The surface this nanobody covers is a set of strands bordered by loops on a toxoflavin-degrading enzyme domain-containing protein from Bacillus. The strands present hydrophobic side chains and some glutamates, while the loops carry many acidic and basic groups. All structures and binding effects described here are computed, and none has been measured.

Target sequence: MEFRRTDSQSHPNYHFAFNIPNNRFDEVKAWIKDKVVFQTEDGEGEVYFSHIKARSFYFKDPSGNLAEFIARETSPASAERFSIESVLNIGEVNLTAAEVVSTGRKLQRFGIPVRDHSPLREDGFHFMGDYNDGAFLLLGPNGRRWIFSDQHAEFHPLSVIVNGTIRIEADGKGGIDIRRSQPS

Starting nanobody: EVQLVESGGGLVQPGGSLRLSCAASGRLFRIFNMGWYRQAPGKGRELVAGIDAGFDSTGYADSVKGRFTISRDNAKNTLYLQMNSLRPEDTAVYYCAFADFYGNFFSVELADYWGQGTLVTVSS

A model of the two together, with the target as the first chain:
């Protein structure tokens, strides 16, 4: 007798954002709309964030991750029409930690500040990075809902290198290791 | 754009209760961090209570912990503050404030939207 197993598996799910040219938001949104699973919040397909002067929209990538394109006023403009090669860089990566305050303090010791200098809270969600860099680690606890989705932060393996010198590794169980990369 | 309208303030005796409401107009209610602030005469605004957009975690000023409860109703786009065991030092104008996902409701400078306030007076 054969046991039938569903191939539904607990796929890792991540949230990350890509920076796009500051003058291409509507073009990018139109270009990608029929290529991905477009995401909404309360029927809205985009948002403007006044504190960082940026526009965003959200979609699911082919692996089911919550992806985002973000056009920051501080990002360069492009004279070229948008193509996938016009994506500037990774602007945001979600970092889920079991010990949020301890992890945030380690990041601060490595020169990665809380963007708004607010106190770290174990149940808080923190943008780790400098506003002018346009790149952040989104530090928070397990179970936090990601906006524009019904997905929630989970513990998954992740490796990030910041400024080519700081290695951040999530072990998939809520543990976060932070160290300098070895001199080459 | 979001407009915020507070209600439920009034005159109450010490030990009494009030429930404040903050009705929000506009879109994307669920993406905001939300909070209640108060300003007593001659003082600055201080955070009373806050609720996080993505986790529904709540925080309270020490002076109100155990007496006040913040909550929200996403279907009605309304933020609440239940105030019990009121004291004369709770007398203030109470404001609701919303900060978008990139804001932090724990800082006055990061709030995007403010209501006009509702007066709470606690006196014998």
């Amino acid at each position: 007798m054969e046991f039938r197993r569903t191939d539904s598996q607990s796929h890792p799910n991540y949230h990350f954002a890509f920076n796009i040219p500051n003058n291409r938001f509507d073009e990018v949104k139109a270009w990608i709309k029929d290529k991905v699973v477009f995401q909404t919040e309360d029927g809205e397909g985009e948002v403007y964030f006044s504190h960082i002067k940026a526009r965003s929209f959200y979609f699911k990538d082919p692996s089911g991750n919550l992806a985002e394109f973000i056009a920051r006023e501080t990002s360069p403009a492009s004279a070229e029409r948008f193509s996938i090669e016009s994506v500037l860089n990774i602007g945001e990566v979600n970092l889920t930690a079991a010990e949020v305050v301890s992890t945030g303090r380690k990041l601060q010791r490595f020169g990665i500040p809380v963007r708004d200098h607010s106190p770290l809270r174990e149940d808080g969600f923190h943008f780790m990075g400098d506003y002018n860099d346009g790149a952040f680690l989104l530090l928070g606890p397990n179970g936090r809902r990601w906006i524009f989705s019904d997905q929630h932060a989970e513990f998954h393996p992740l490796s990030v290198i910041v400024n080519g010198t700081i290695r951040i590794e999530a072990d998939g169980k809520g543990g976060i290791d932070i160290r300098r990369s070895q001199p080459s | 754009e979001v407009q915020l309208v507070e209600s439920g303030g009034g005159l109450v005796q010490p030990g009494g209760s009030l429930r404040l409401s903050c009705a929000a107009s506009g879109r994307l209610f669920r993406i905001f961090n939300m909070g209640w602030y108060r300003q007593a005469p001659g003082k600055g605004r201080e955070l009373v209570a806050g609720i996080d957009a993505g986790f529904d975690s709540t925080g309270y000023a020490d002076s109100v912990k155990g007496r006040f409860t913040i909550s929200r109703d996403n279907a009605k786009n309304t933020l609440y503050l239940q105030m019990n065991s009121l004291r004369p030092e709770d007398t203030a104008v109470y404001y609701c404030a919303f900060a978008d996902f990139y804001g932090n409701f724990f800082s006055v400078e990061l709030a995007d939207y403010w209501g006009q306030g509702t007066l709470v007076t606690v006196s014998s």

Numbering is sequential along each chain, with no antibody scheme. At the outset, the binder's CDR1 lies against target Glu41, Glu44 and Val47. CDR2 meets target Asp123 and the loop around Arg144, and CDR3 reaches target Phe49, Phe125 and Phe127. Each candidate carries one binder mutation and is compared with the running best, initially the starting nanobody.

The first candidate, Asn104Phe in CDR3, is disfavored by the calculation. Asparagine hydrogen-bonds to target Asp116 and Ser118, whereas phenylalanine cannot and rests on target Arg121 instead. Binder Tyr102 also loses its hydrogen bonds to the target. The added packing probably fails to repay these polar losses.

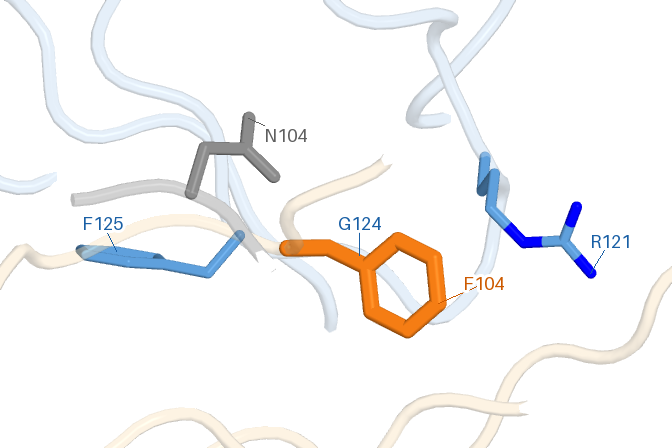
Asn104Phe near target Arg121, Gly124 and Phe125, with the old side chain (overlaid on the new pose) in gray, the new one in orange and target residues in blue. Each close-up shows one of several predicted models, with close polar atoms joined by dashes; the text counts only contacts that most of the models share.

With Leu28Lys in CDR1, predicted affinity decreases sharply. Leucine packs against target Glu41, Glu44 and Val47. Lysine might seem a natural partner for the glutamates, but the modelled complex is too uncertain to show where it goes, so contacts cannot explain the result.

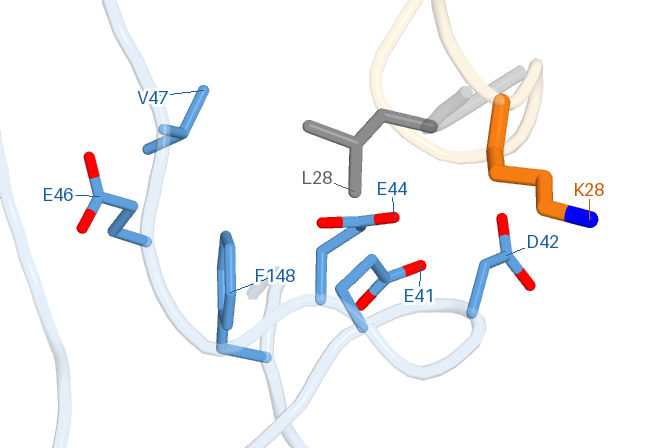
Leu28Lys with target Glu41, Asp42, Glu44 and Val47.

Next door, Arg27Lys is predicted to be tolerated, with essentially no change. Both side chains lie against target Glu44 and form a salt bridge with it, suggesting that either positive group can serve. Without a gain, the running best keeps arginine.

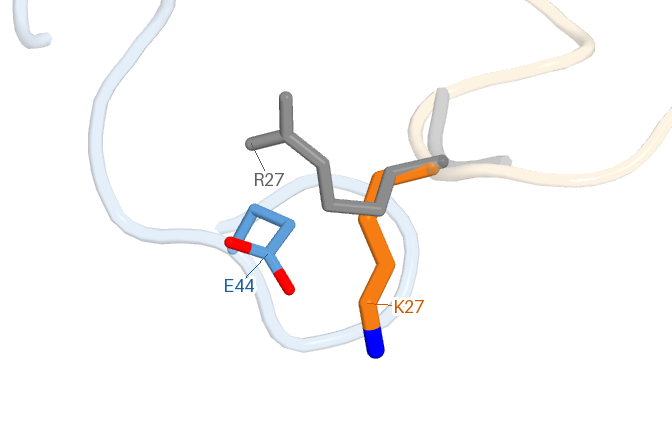
Arg27Lys beside target Glu44.

Leu28Trp is predicted to be damaging. Tryptophan retains leucine's contacts with target Glu44 and Val47 but loses Glu41. Taken with the lysine result, this suggests a site suited to a medium-sized nonpolar side chain.

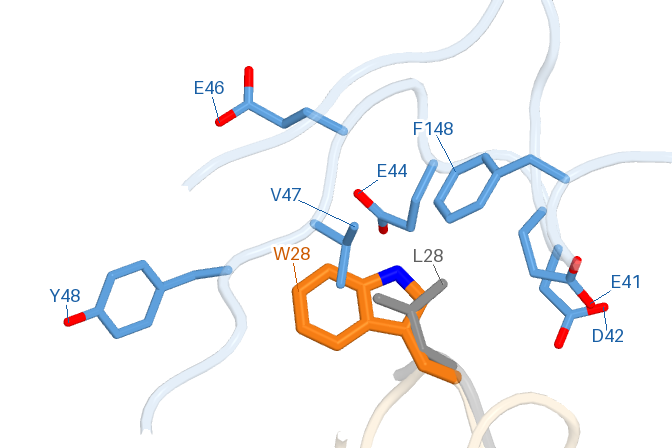
Leu28Trp among target Glu41, Glu44, Val47 and Phe148.

Phe106Tyr in CDR3 is favored by the calculation and becomes the running best. Phenylalanine only packs on target Arg121. Tyrosine keeps that contact, adds a hydrogen bond to it, and also lies against target Ser118 and Pro119. A ring bearing a hydroxyl seems well matched to this polar loop.

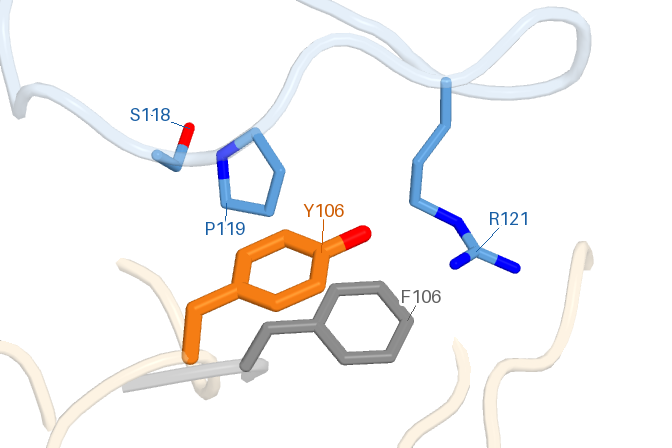
Phe106Tyr with target Ser118, Pro119 and Arg121.

Adding Gly59Asp in CDR2 increases predicted affinity, and the running best now carries both mutations. Glycine scarcely reaches target Arg121, while aspartate packs against it. Opposite charges may help, although no salt bridge appears between them. Other contacts shift too: binder Ser57 gains a hydrogen bond to target Asp123, and binder Asn104 loses one to target Ser118. The benefit may therefore be partly indirect.

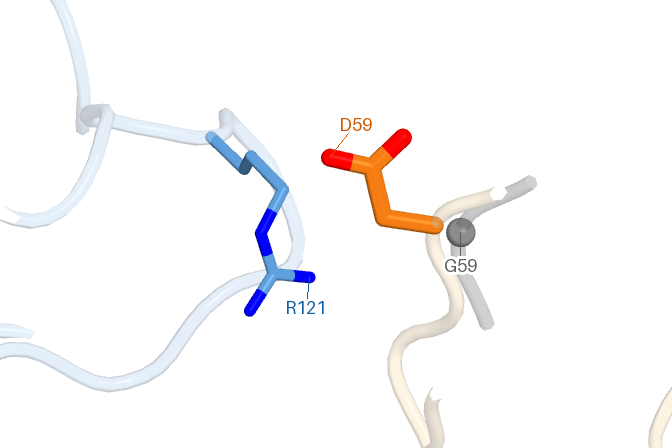
Gly59Asp beside target Arg121.

Tyr102Arg in CDR3 leaves predicted affinity about the same and is not kept. Tyrosine packs among target Phe49, Ile52, Phe127 and their neighbors, with a hydrogen bond to target Glu92 and a backbone hydrogen bond to target Arg115. Arginine preserves the hydrophobic contacts and the backbone bond, and forms salt bridges with target Glu68 and Glu92. Its long stem and charged tip apparently stand in for the ring and hydroxyl.

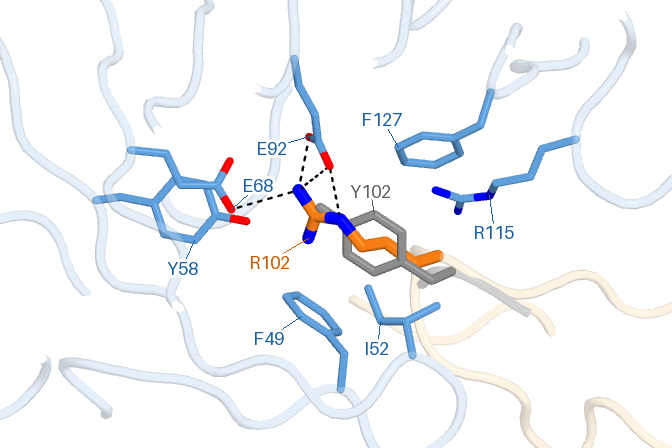
Tyr102Arg among target Phe49, Ile52, Glu68, Glu92, Arg115 and Phe127.

The calculation strongly disfavors Gly103Glu in CDR3. Glycine only grazes target His51, Arg115 and Asp116. Glutamate packs on His51, and binder Asp52 trades its salt bridge with target Arg121 for one with target Arg144. Such a distant change suggests that the new side chain disturbs how the binder sits.

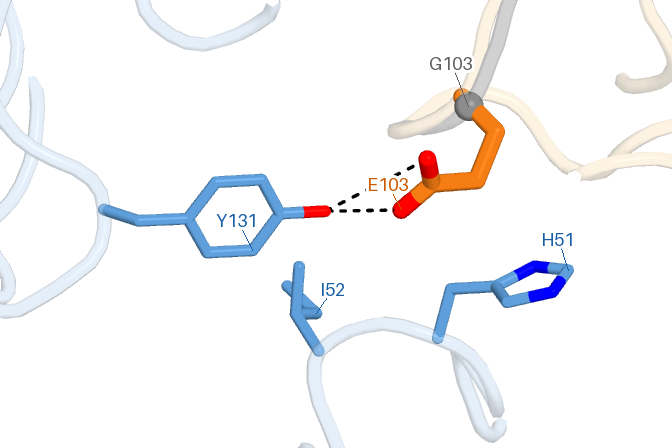
Gly103Glu near target His51, Ile52 and Tyr131.

Tyr102Met is predicted to be severely damaging. Methionine still touches target Phe49, Ile52 and Phe127, but the hydrogen bonds to target Glu92 and Arg115 vanish, as do some contacts in CDR1 and CDR2. Since tyrosine and arginine both maintain those two polar links, hydrophobic packing alone appears insufficient here.

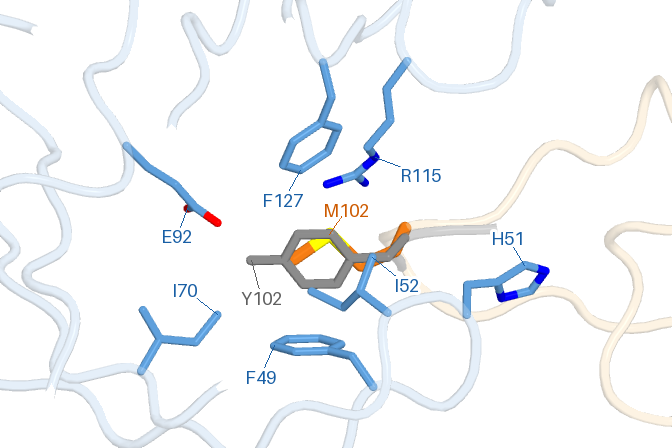
Tyr102Met among target Phe49, Ile52, Glu92, Arg115 and Phe127.

Arg27Lys, now on the background of Phe106Tyr + Gly59Asp, is again neutral in the calculation. Lysine packs on target Asp42 and Glu44 but lacks arginine's salt bridge to Glu44, so that particular bridge seems dispensable. Arginine stays.

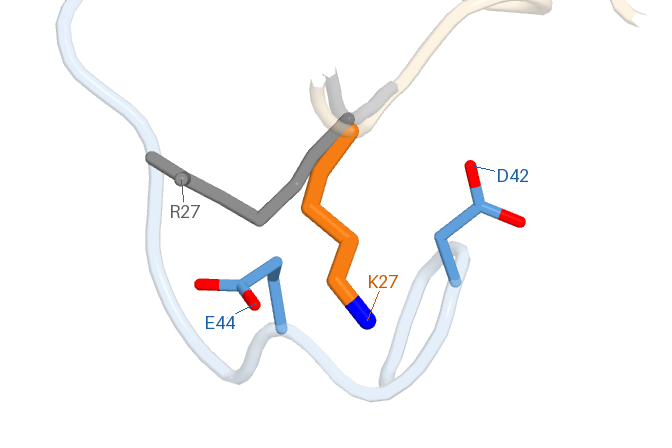
Arg27Lys with target Asp42 and Glu44.

Leu110Asp in CDR3 is predicted to be advantageous and joins the running best. Both leucine and aspartate pack on target His51, and aspartate also brings a negative charge close to target Asp116, which would ordinarily be a cost. The contacts do not explain this gain.

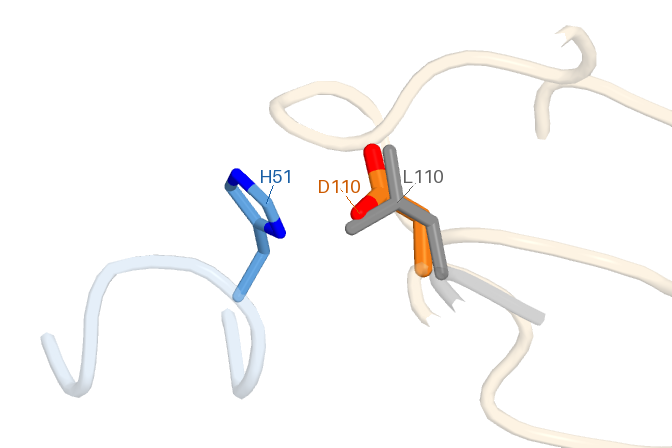
Leu110Asp beside target His51.

For Phe101Tyr in CDR3, predicted affinity is essentially unchanged, and phenylalanine remains. Either ring sits against target Phe49, Phe125, Phe127 and Ile147, with tyrosine adding a hydrogen bond to target Arg144. The cost of stripping water from the hydroxyl may cancel the value of that bond.

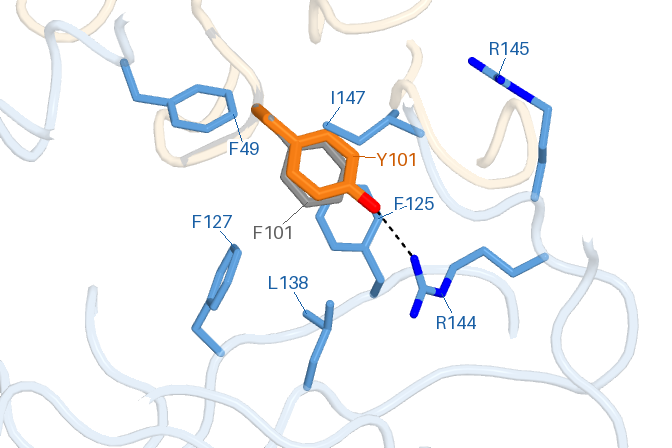
Phe101Tyr among target Phe49, Phe125, Phe127, Arg144 and Ile147.

Gly103Glu, made this time with Asp110 present, causes a large decrease in predicted affinity. Where glycine lightly brushes target His51, glutamate now lies near the like charge of target Asp116, and binder Asp52 again loses its bridge to target Arg121. Glutamate lands differently in the two backgrounds, so the shared problem may be limited room or a backbone shape that needs glycine.

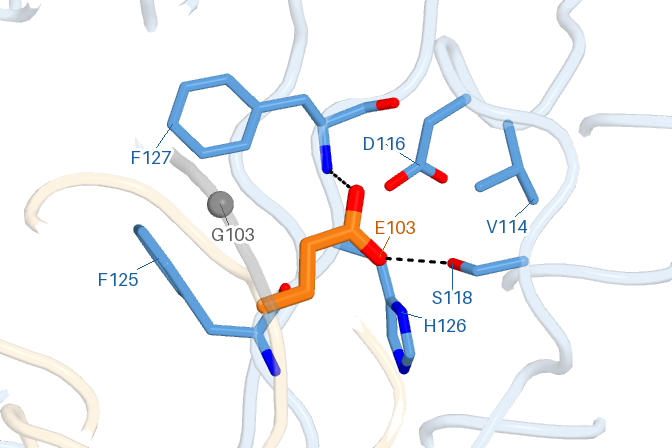
Gly103Glu near target Asp116, Ser118, Phe125 and Phe127, with the old binder overlaid on the new pose.

The reversal Tyr106Phe is disfavored by the calculation. Phenylalanine packs on target Pro119 and Arg121 but gives up tyrosine's contact with Ser118 and its hydrogen bond to Arg121. Both directions of this exchange thus point to the hydroxyl as useful.

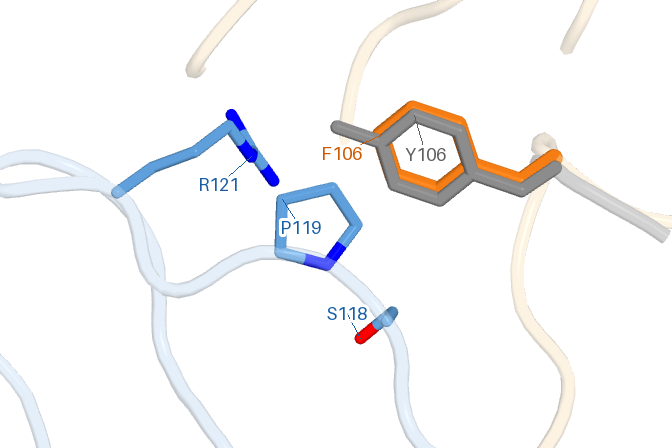
Tyr106Phe with target Ser118, Pro119 and Arg121.

Predicted affinity decreases with Gly54Leu in CDR2. Glycine makes a backbone-to-backbone hydrogen bond with target Arg145. Leucine packs on target Arg145 and Ile147 but loses that bond, probably because its bulk prevents the backbones from meeting closely.

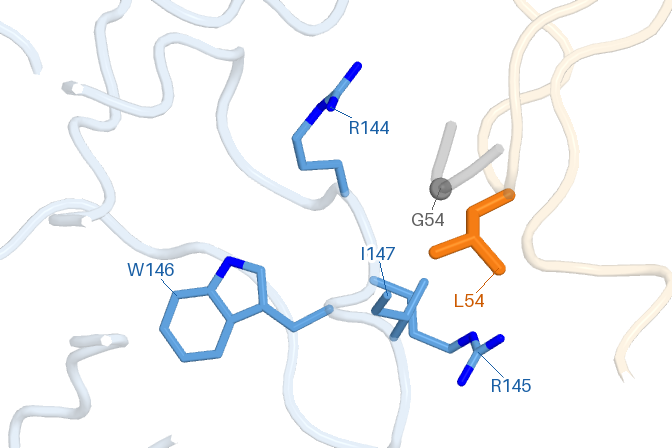
Gly54Leu with target Arg144, Arg145, Trp146 and Ile147.

The best design overall is Gly59Asp + Phe106Tyr + Leu110Asp. It is strongly favored over the starting nanobody by the calculation, and its interface is modelled with confidence.

Final nanobody: EVQLVESGGGLVQPGGSLRLSCAASGRLFRIFNMGWYRQAPGKGRELVAGIDAGFDSTDYADSVKGRFTISRDNAKNTLYLQMNSLRPEDTAVYYCAFADFYGNFYSVEDADYWGQGTLVTVSS

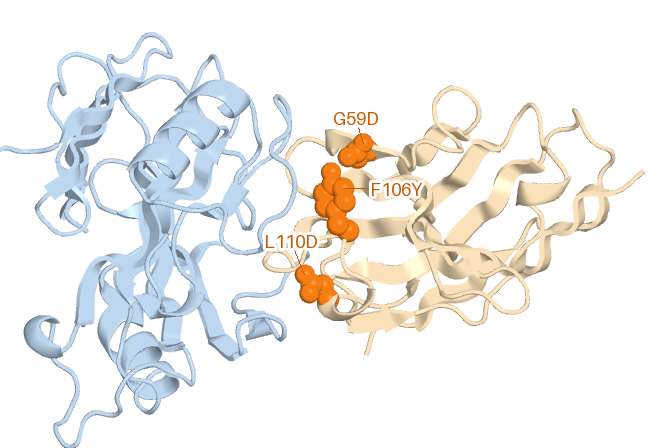
The final complex, with the target in pale blue, the binder in pale orange, and the Gly59Asp, Phe106Tyr and Leu110Asp side chains as orange spheres.

Against this target, the predictions favor a hydrophobic center secured by polar links. Binder position 101 accepts phenylalanine or tyrosine against the target's aromatic cluster. Position 102 calls for both packing and a polar tip that reaches target Glu92, which tyrosine or arginine supplies. Along the target loop from Asp116 to Arg121, the preferred binder residues are asparagine at 104, tyrosine at 106 and aspartate at 59. Aspartate is also favored over leucine at binder position 110, for unclear reasons. In CDR1, leucine suits position 28, and position 27 takes either arginine or lysine.

The predictions argue against lysine or tryptophan at binder position 28, methionine at 102, and phenylalanine at 104 or 106, where it forfeits hydrogen bonds. They also favor keeping binder Gly54 and Gly103, where the larger side chains tried appear to disrupt the fit.